Side-chain replacements in a minibinder against a nuclear transport factor 2 family protein

The starting design was a 77-residue minibinder that laid three strands and their connecting loops across a mostly helical face of its target, a nuclear transport factor 2 family protein. All structures and effects on binding here were computed, not measured, and reflect how a structure prediction model judged the interface.

Target sequence: MDPQDEFLSWAGPALHAAEAALAVGDPSHRIAMWSHRDPVSLFGAVGVSATGWDRLEPTFRRVAARLAGGHDVTVELMASDVVGDMAYTAAVVRFVGTIDGGEPRPFALRATSVFRREDGEWKVIHEHTDFISPDTPTDS

Starting binder sequence: MSEEEREALKAFLVRVVEAYSDDPEAIARARRAIEEYGKGNFAYLIRIGESGNLFLSLFNLETKKGPALPLRPRRRR

In the middle of the interface, binder Ala43, Leu45, Ser57 and Phe59 gathered around target Pro13, while binder Phe55 covered a largely nonpolar patch around target Ala20 and Val24. At one end, the binder loop carrying Glu50 and Ser51 made polar contacts around target Asp26. At the other, binder Leu61 rested on target Leu8, and the binder's third strand ran past target Leu77 and His16. Each new design was made from the best design so far, and every replacement was in the binder.

The first design changed Glu50 to Asp. The glutamate had formed a salt bridge with target Arg61, touched Ser28 and made backbone hydrogen bonds to Asp26 and Ser28, while lying near the like charge of Asp26. Predicted binding was essentially unchanged, and Glu50 stayed. Aspartate, one methylene shorter, lost the salt bridge but kept the other contacts, which suggests that the bridge was dispensable in this setting.

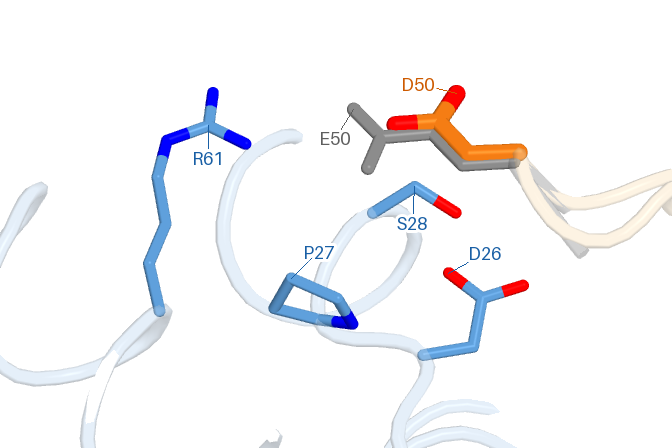
Glu50 to Asp, with the old side chain in gray, the new one in orange, and target Asp26, Pro27, Ser28 and Arg61 in blue. The close-ups each come from a single predicted structure, whose polar contacts are dashed; the description keeps to bonds found in a majority of the models.

Next, Leu61 to Ser altered the loop residue that leaned against target Leu8. This was predicted to diminish binding sharply, and the model could no longer place the binder with confidence. Serine is small and polar, so the likely cost was the hydrophobic contact between the two leucines.

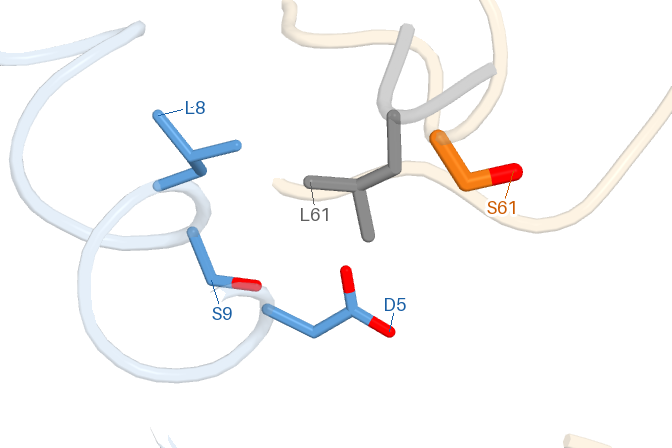
Leu61 to Ser, overlaid on the earlier design's pose, near target Asp5, Leu8 and Ser9.

Ala26 to Ser fell in the binder's second helix, where the alanine had no consistent contact with the target. Predicted binding was improved, and this became the best design so far, with Ser26 carried forward. The serine made no consistent contact either, although binder Lys64 now rested against target Leu77. An indirect effect on how the binder sat is possible, but the contacts do not establish the cause.

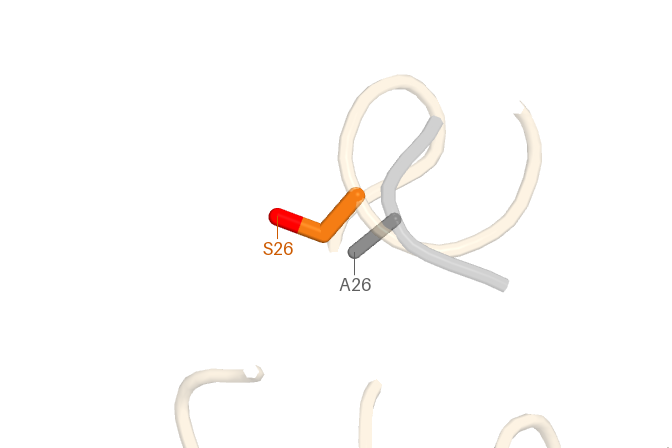
Ala26 to Ser, with no target residue near enough to be drawn.

On the second strand, Phe55 to Tyr added a hydroxyl to the ring that lay against target Ala20, Ala21, Val24 and His29. By the model, this design was less likely to bind than the best design so far. It gave no reliable pose. A plausible reason is that a hydroxyl pushed into a mostly nonpolar patch gives up water without gaining a good hydrogen-bond partner.

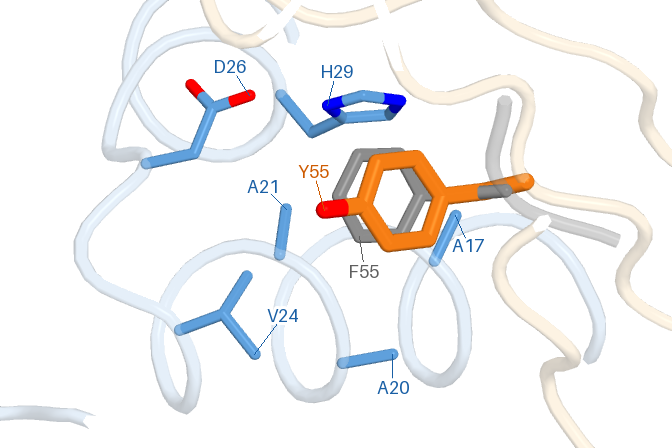
Phe55 to Tyr among target Ala17, Ala20, Ala21, Val24, Asp26 and His29.

Ala43 to Met lengthened a first-strand side chain that touched target Ser9 and Pro13. Predicted binding was greatly reduced, and the binder's placement became uncertain. The alanine methyl probably filled the available space where the strand crossed the target helix, leaving no room even for a flexible chain like methionine.

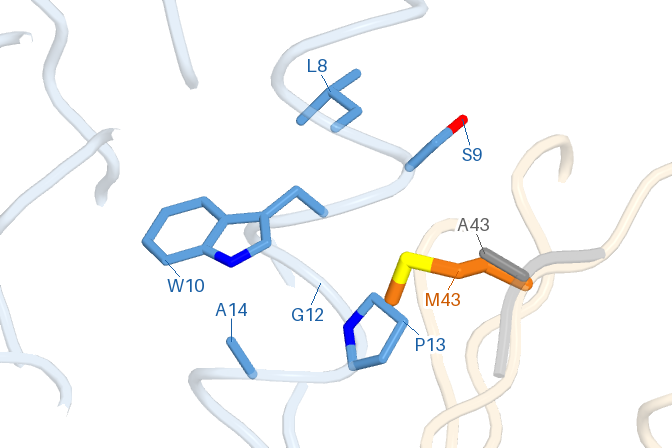
Ala43 to Met, overlaid on the earlier design's pose, beside target Ser9, Pro13 and their neighbors.

Glu50 to Phe put an aromatic ring in place of the acid that paired with target Arg61 and sat against Asp26 and Ser28. The model rated this design far less likely to bind. No dependable pose emerged. Although the replacement removed a negative charge near target Asp26, a bulky hydrophobic ring presumably suited these polar surroundings poorly and may have disturbed the loop's hydrogen bonds.

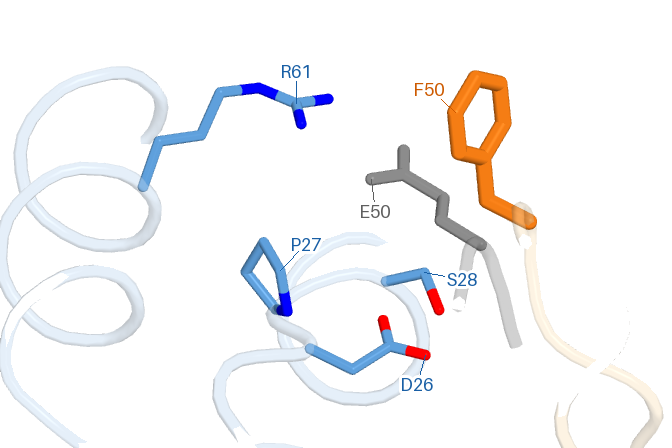
Glu50 to Phe, overlaid on the earlier design's pose, with target Asp26, Pro27, Ser28 and Arg61.

The adjacent position was changed from Gly49 to Lys. This first-strand glycine had only grazed target Asp26, Ser28 and His29. Predicted binding fell steeply, with no well-defined arrangement of the complex. A glycine can matter despite making little contact, because it allows close approach and backbone angles that other residues resist. Either property may have been needed just ahead of the loop.

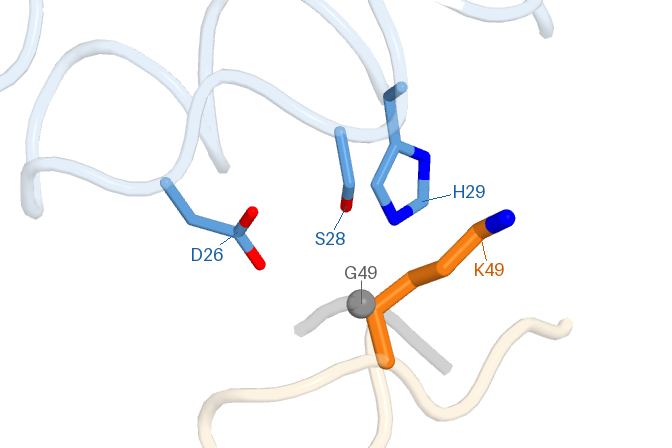
Gly49 to Lys next to target Asp26, Ser28 and His29.

Glu50 to Asp then came up again, now in the binder carrying Ser26. As before, the glutamate bridged to target Arg61 and contacted Asp26 and Ser28. This time predicted binding was reduced. Aspartate kept the backbone hydrogen bonds and the Ser28 contact, and no longer sat close to the charge of Asp26, but the salt bridge was gone, as was the packing of binder Lys64 against target Leu77. Since the bridge was lost in both aspartate designs, its loss alone does not explain the difference. The cost of shortening this side chain apparently depended on the rest of the binder.

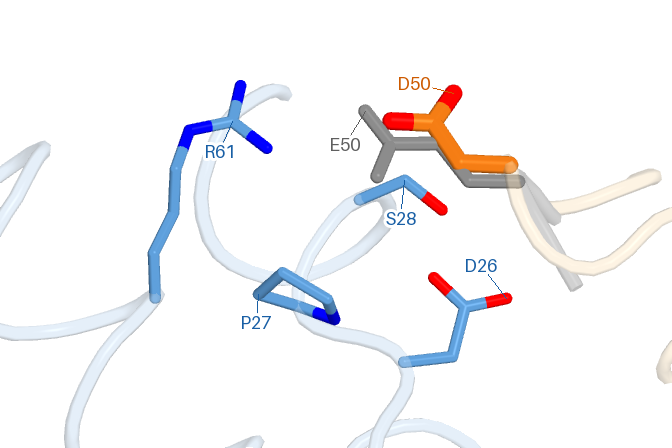
Glu50 to Asp shown with target Asp26, Pro27, Ser28 and Arg61.

On the third strand, Lys65 to Tyr replaced a residue that lay against target Glu76. The replacement was predicted to diminish binding strongly, and the model did not settle on a pose. The lysine had shown no salt bridge, but a flexible, positive side chain was probably a better neighbor for that glutamate than a rigid, neutral ring.

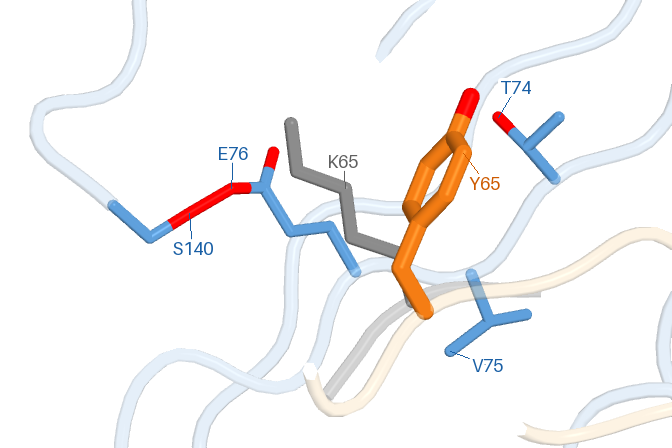
Lys65 to Tyr near target Thr74, Val75, Glu76 and Ser140.

Lys64 to Leu changed the preceding residue, which touched target Leu8 and Leu77 and shared a backbone-to-backbone hydrogen bond with Leu77. Predicted binding was reduced. The leucine preserved the hydrogen bond but lost the packing against the target leucines. Hydrophobicity alone was evidently not enough, and the shape of leucine may have pointed its bulk away from these partners.

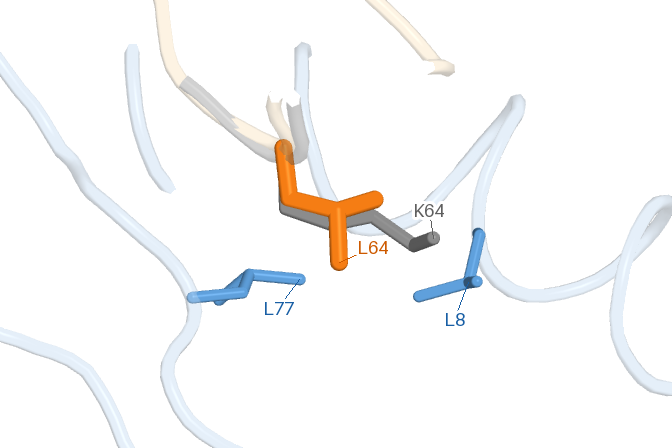
Lys64 to Leu with target Leu8 and Leu77.

Ala43 to Ile placed a branched side chain where alanine met target Ser9 and Pro13. This design was much less likely to bind, by the model, and could not be docked convincingly. Together with the methionine result, that pointed to a size limit, since two differently shaped hydrophobic residues both fared far worse than alanine.

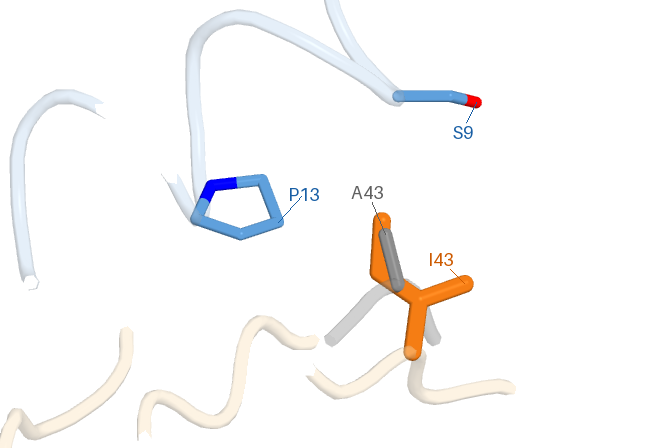
Ala43 to Ile beside target Ser9 and Pro13.

Gly66 to Val added a side chain to the third strand, at a glycine whose backbone hydrogen-bonded to target His16 and to the backbone of target Val75. The model predicted weaker binding and left the pose in doubt. Valine generally suits strands, but here it may have crowded the space where the binder passed between those target residues.

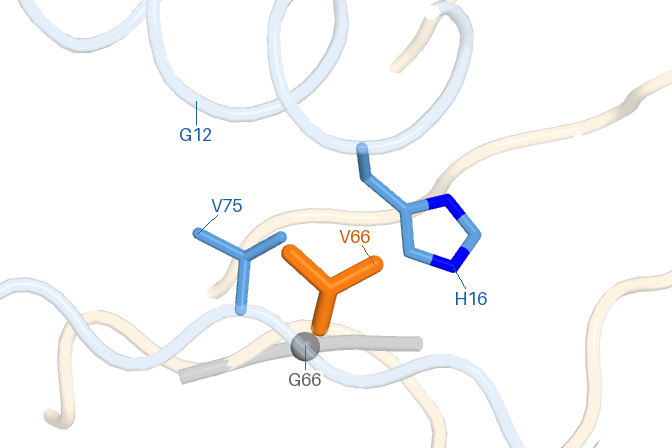
Gly66 to Val with target Gly12, His16 and Val75.

Further along, Ala68 to Asn altered a residue that rested on target His16 and paired through its backbone with target Val73. Predicted binding dropped, and there was no trustworthy pose to inspect. Asparagine is both larger and more polar than alanine, and it probably fitted less easily against the histidine.

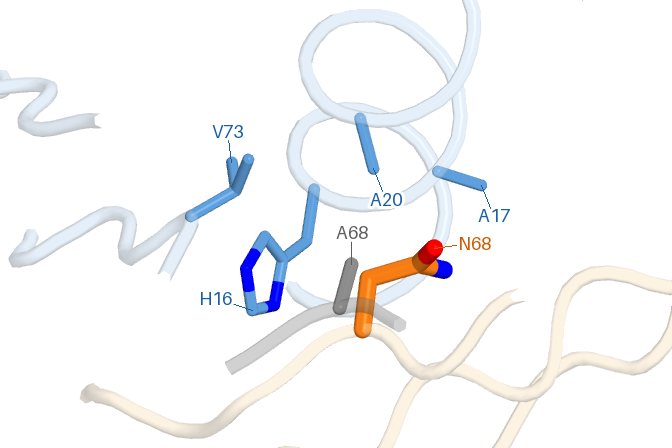
Ala68 to Asn near target His16, Ala17, Ala20 and Val73.

Leu61 to Pro returned to the loop residue in contact with target Leu8. A large loss of predicted binding followed, with the binder's position unresolved. Proline restricts the backbone and could have reshaped the loop. Serine had also fared very poorly here, however, so the simplest shared explanation is that neither could supply leucine's nonpolar reach.

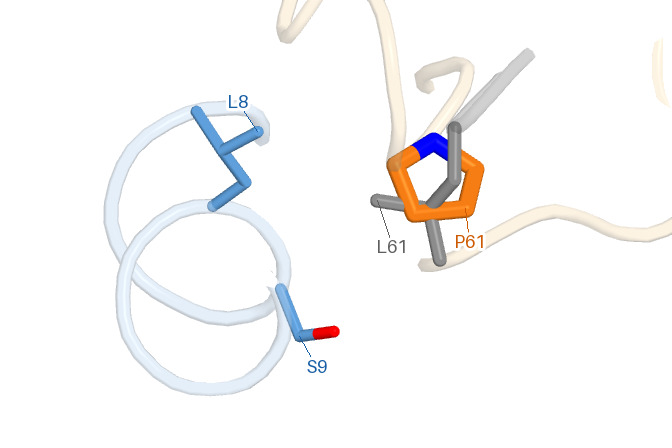
Leu61 to Pro, overlaid on the earlier design's pose, beside target Leu8 and Ser9.

Pro67 to Val changed a third-strand residue that made only glancing contact with target His16, Val73 and Thr74. It was predicted to boost binding, and the design carrying Ser26 and Val67 became the best design so far. Valine brushed the same residues just as lightly, and the backbone hydrogen bond from binder Gly66 to target His16 was lost, so the contacts do not account for the gain. One possibility is a more regular strand, because valine favors extended conformations and has the backbone NH that proline lacks.

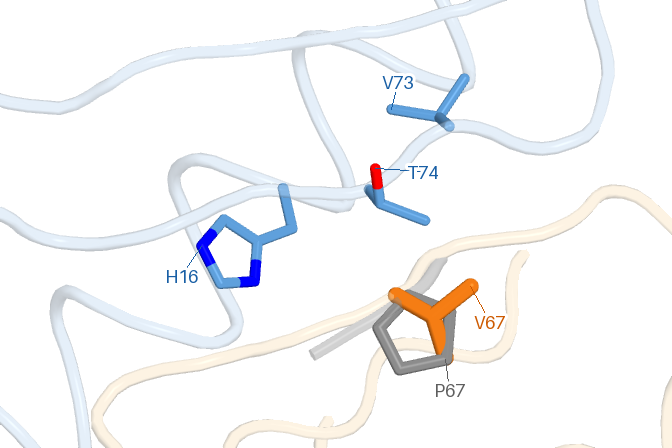
Pro67 to Val alongside target His16, Val73 and Thr74.

Phe55 to Tyr was repeated in this new background, where the phenylalanine still covered target Ala20, Ala21, Val24 and His29. Predicted binding was again reduced. This time the binder was placed clearly, and tyrosine touched the same residues as phenylalanine had. With those contacts intact, the hydroxyl itself looked like the liability, consistent with a patch that prefers a plain nonpolar ring.

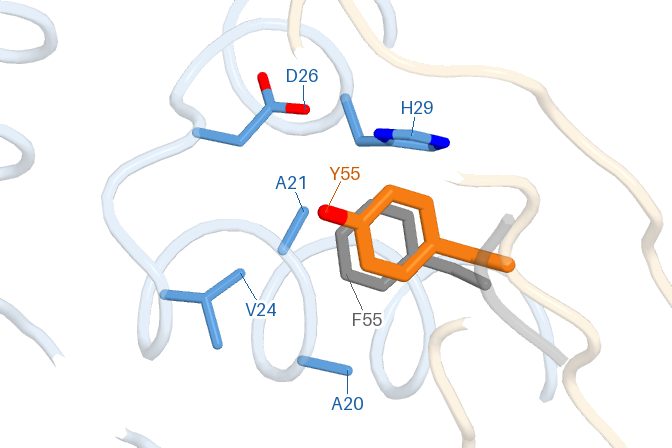
Phe55 to Tyr against target Ala20, Ala21, Val24, Asp26 and His29.

Ser57 to Leu replaced a second-strand residue that hydrogen-bonded to the backbone of target Pro13 and touched Pro13 and Ala17. By the model, binding became far less likely. Leucine contacted target Pro13, His16 and Ala17 but could not make the serine's hydrogen bond. Binder Gly66 and Val67 gained backbone hydrogen bonds to target His16. Meanwhile, binder Leu45 lost touch with target Ala14, and the hydrogen bonds from the Glu50 backbone to target Ser28 and from the Ser51 side chain to target Asp26 disappeared. Extra bulk in the center seems to have shifted the binder at the expense of its polar loop.

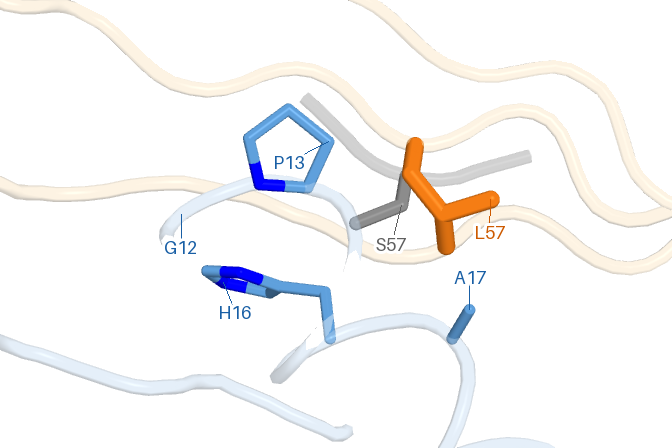
Ser57 to Leu with target Gly12, Pro13, His16 and Ala17.

Ala68 to Tyr introduced a ring at the alanine that lay on target His16 and shared a backbone hydrogen bond with target Val73. Predicted binding was severely reduced, and the model found no convincing placement. Tyrosine cost more than asparagine had, albeit in a different background, which fits a site with little room to spare.

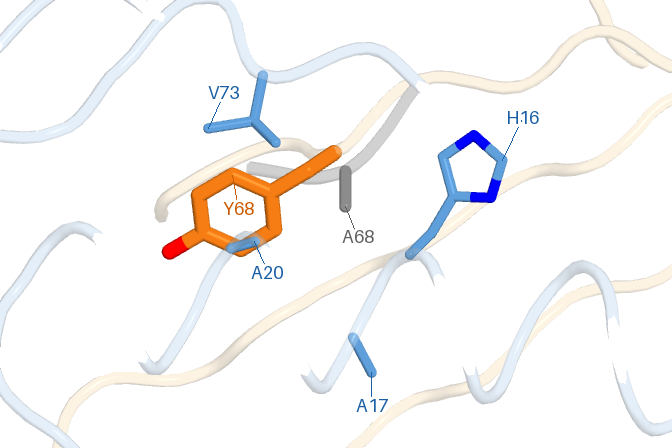
Ala68 to Tyr beside target His16, Ala17, Ala20 and Val73.

Lys64 to Val put a short, branched residue in place of the lysine that contacted target Leu8 and Leu77 and paired with the Leu77 backbone. Predicted binding was improved, and the replacement was kept. Valine stayed against target Leu77, though without the backbone bond or the Leu8 contact. Binder Gly66 regained its hydrogen bond to target His16, while binder Lys65 left target Glu76, and binder Gly66 and Ala68 lost their backbone pairing with target Val75 and Val73. Unlike leucine, valine held on to the Leu77 packing, and its preference for strands may also have helped. Given how much pairing disappeared, the contacts explain this gain only in part.

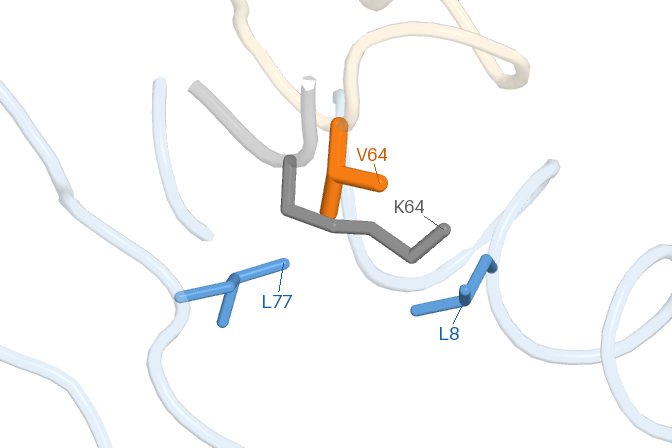
Lys64 to Val next to target Leu8 and Leu77.

The best design overall combined Ala26 to Ser, Pro67 to Val and Lys64 to Val. Its predicted binding was far better than that of the starting design, and its interface was modelled with confidence.

Final binder sequence: MSEEEREALKAFLVRVVEAYSDDPESIARARRAIEEYGKGNFAYLIRIGESGNLFLSLFNLETVKGVALPLRPRRRR

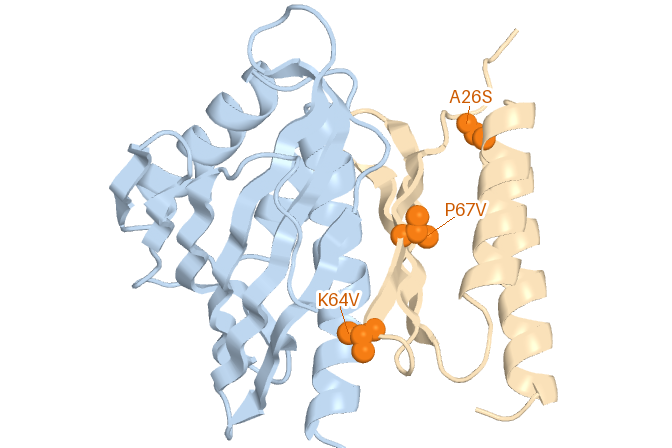
The whole final complex, with the target in pale blue, the binder in pale orange and the side chains that differ from the start as orange spheres.

For this target, the predictions favored a binder with well-fitted nonpolar contacts: Phe55 without an added hydroxyl on the patch around target Ala20 and Val24, Leu61 on target Leu8, and valine rather than lysine or leucine at position 64 against target Leu77. Binder Leu45 and Phe59 also lined the interface around target Pro13, although neither was varied. The favored polar contacts came from a small hydrogen-bonding Ser57 at the backbone of target Pro13 and from the loop holding Glu50 and the untested Ser51, facing target Asp26, Ser28 and Arg61. Aspartate at binder position 50 was at best neutral, and aromatic replacements at positions 50 and 65 were strongly disfavored.

The predictions also favored keeping binder Ala43, Gly49, Ser57, Gly66 and Ala68 small, since every larger residue tried at those positions lowered predicted binding. The computed gains came from strand-friendly valines at positions 64 and 67 and from a serine at position 26, away from the interface, whose benefit remained unexplained.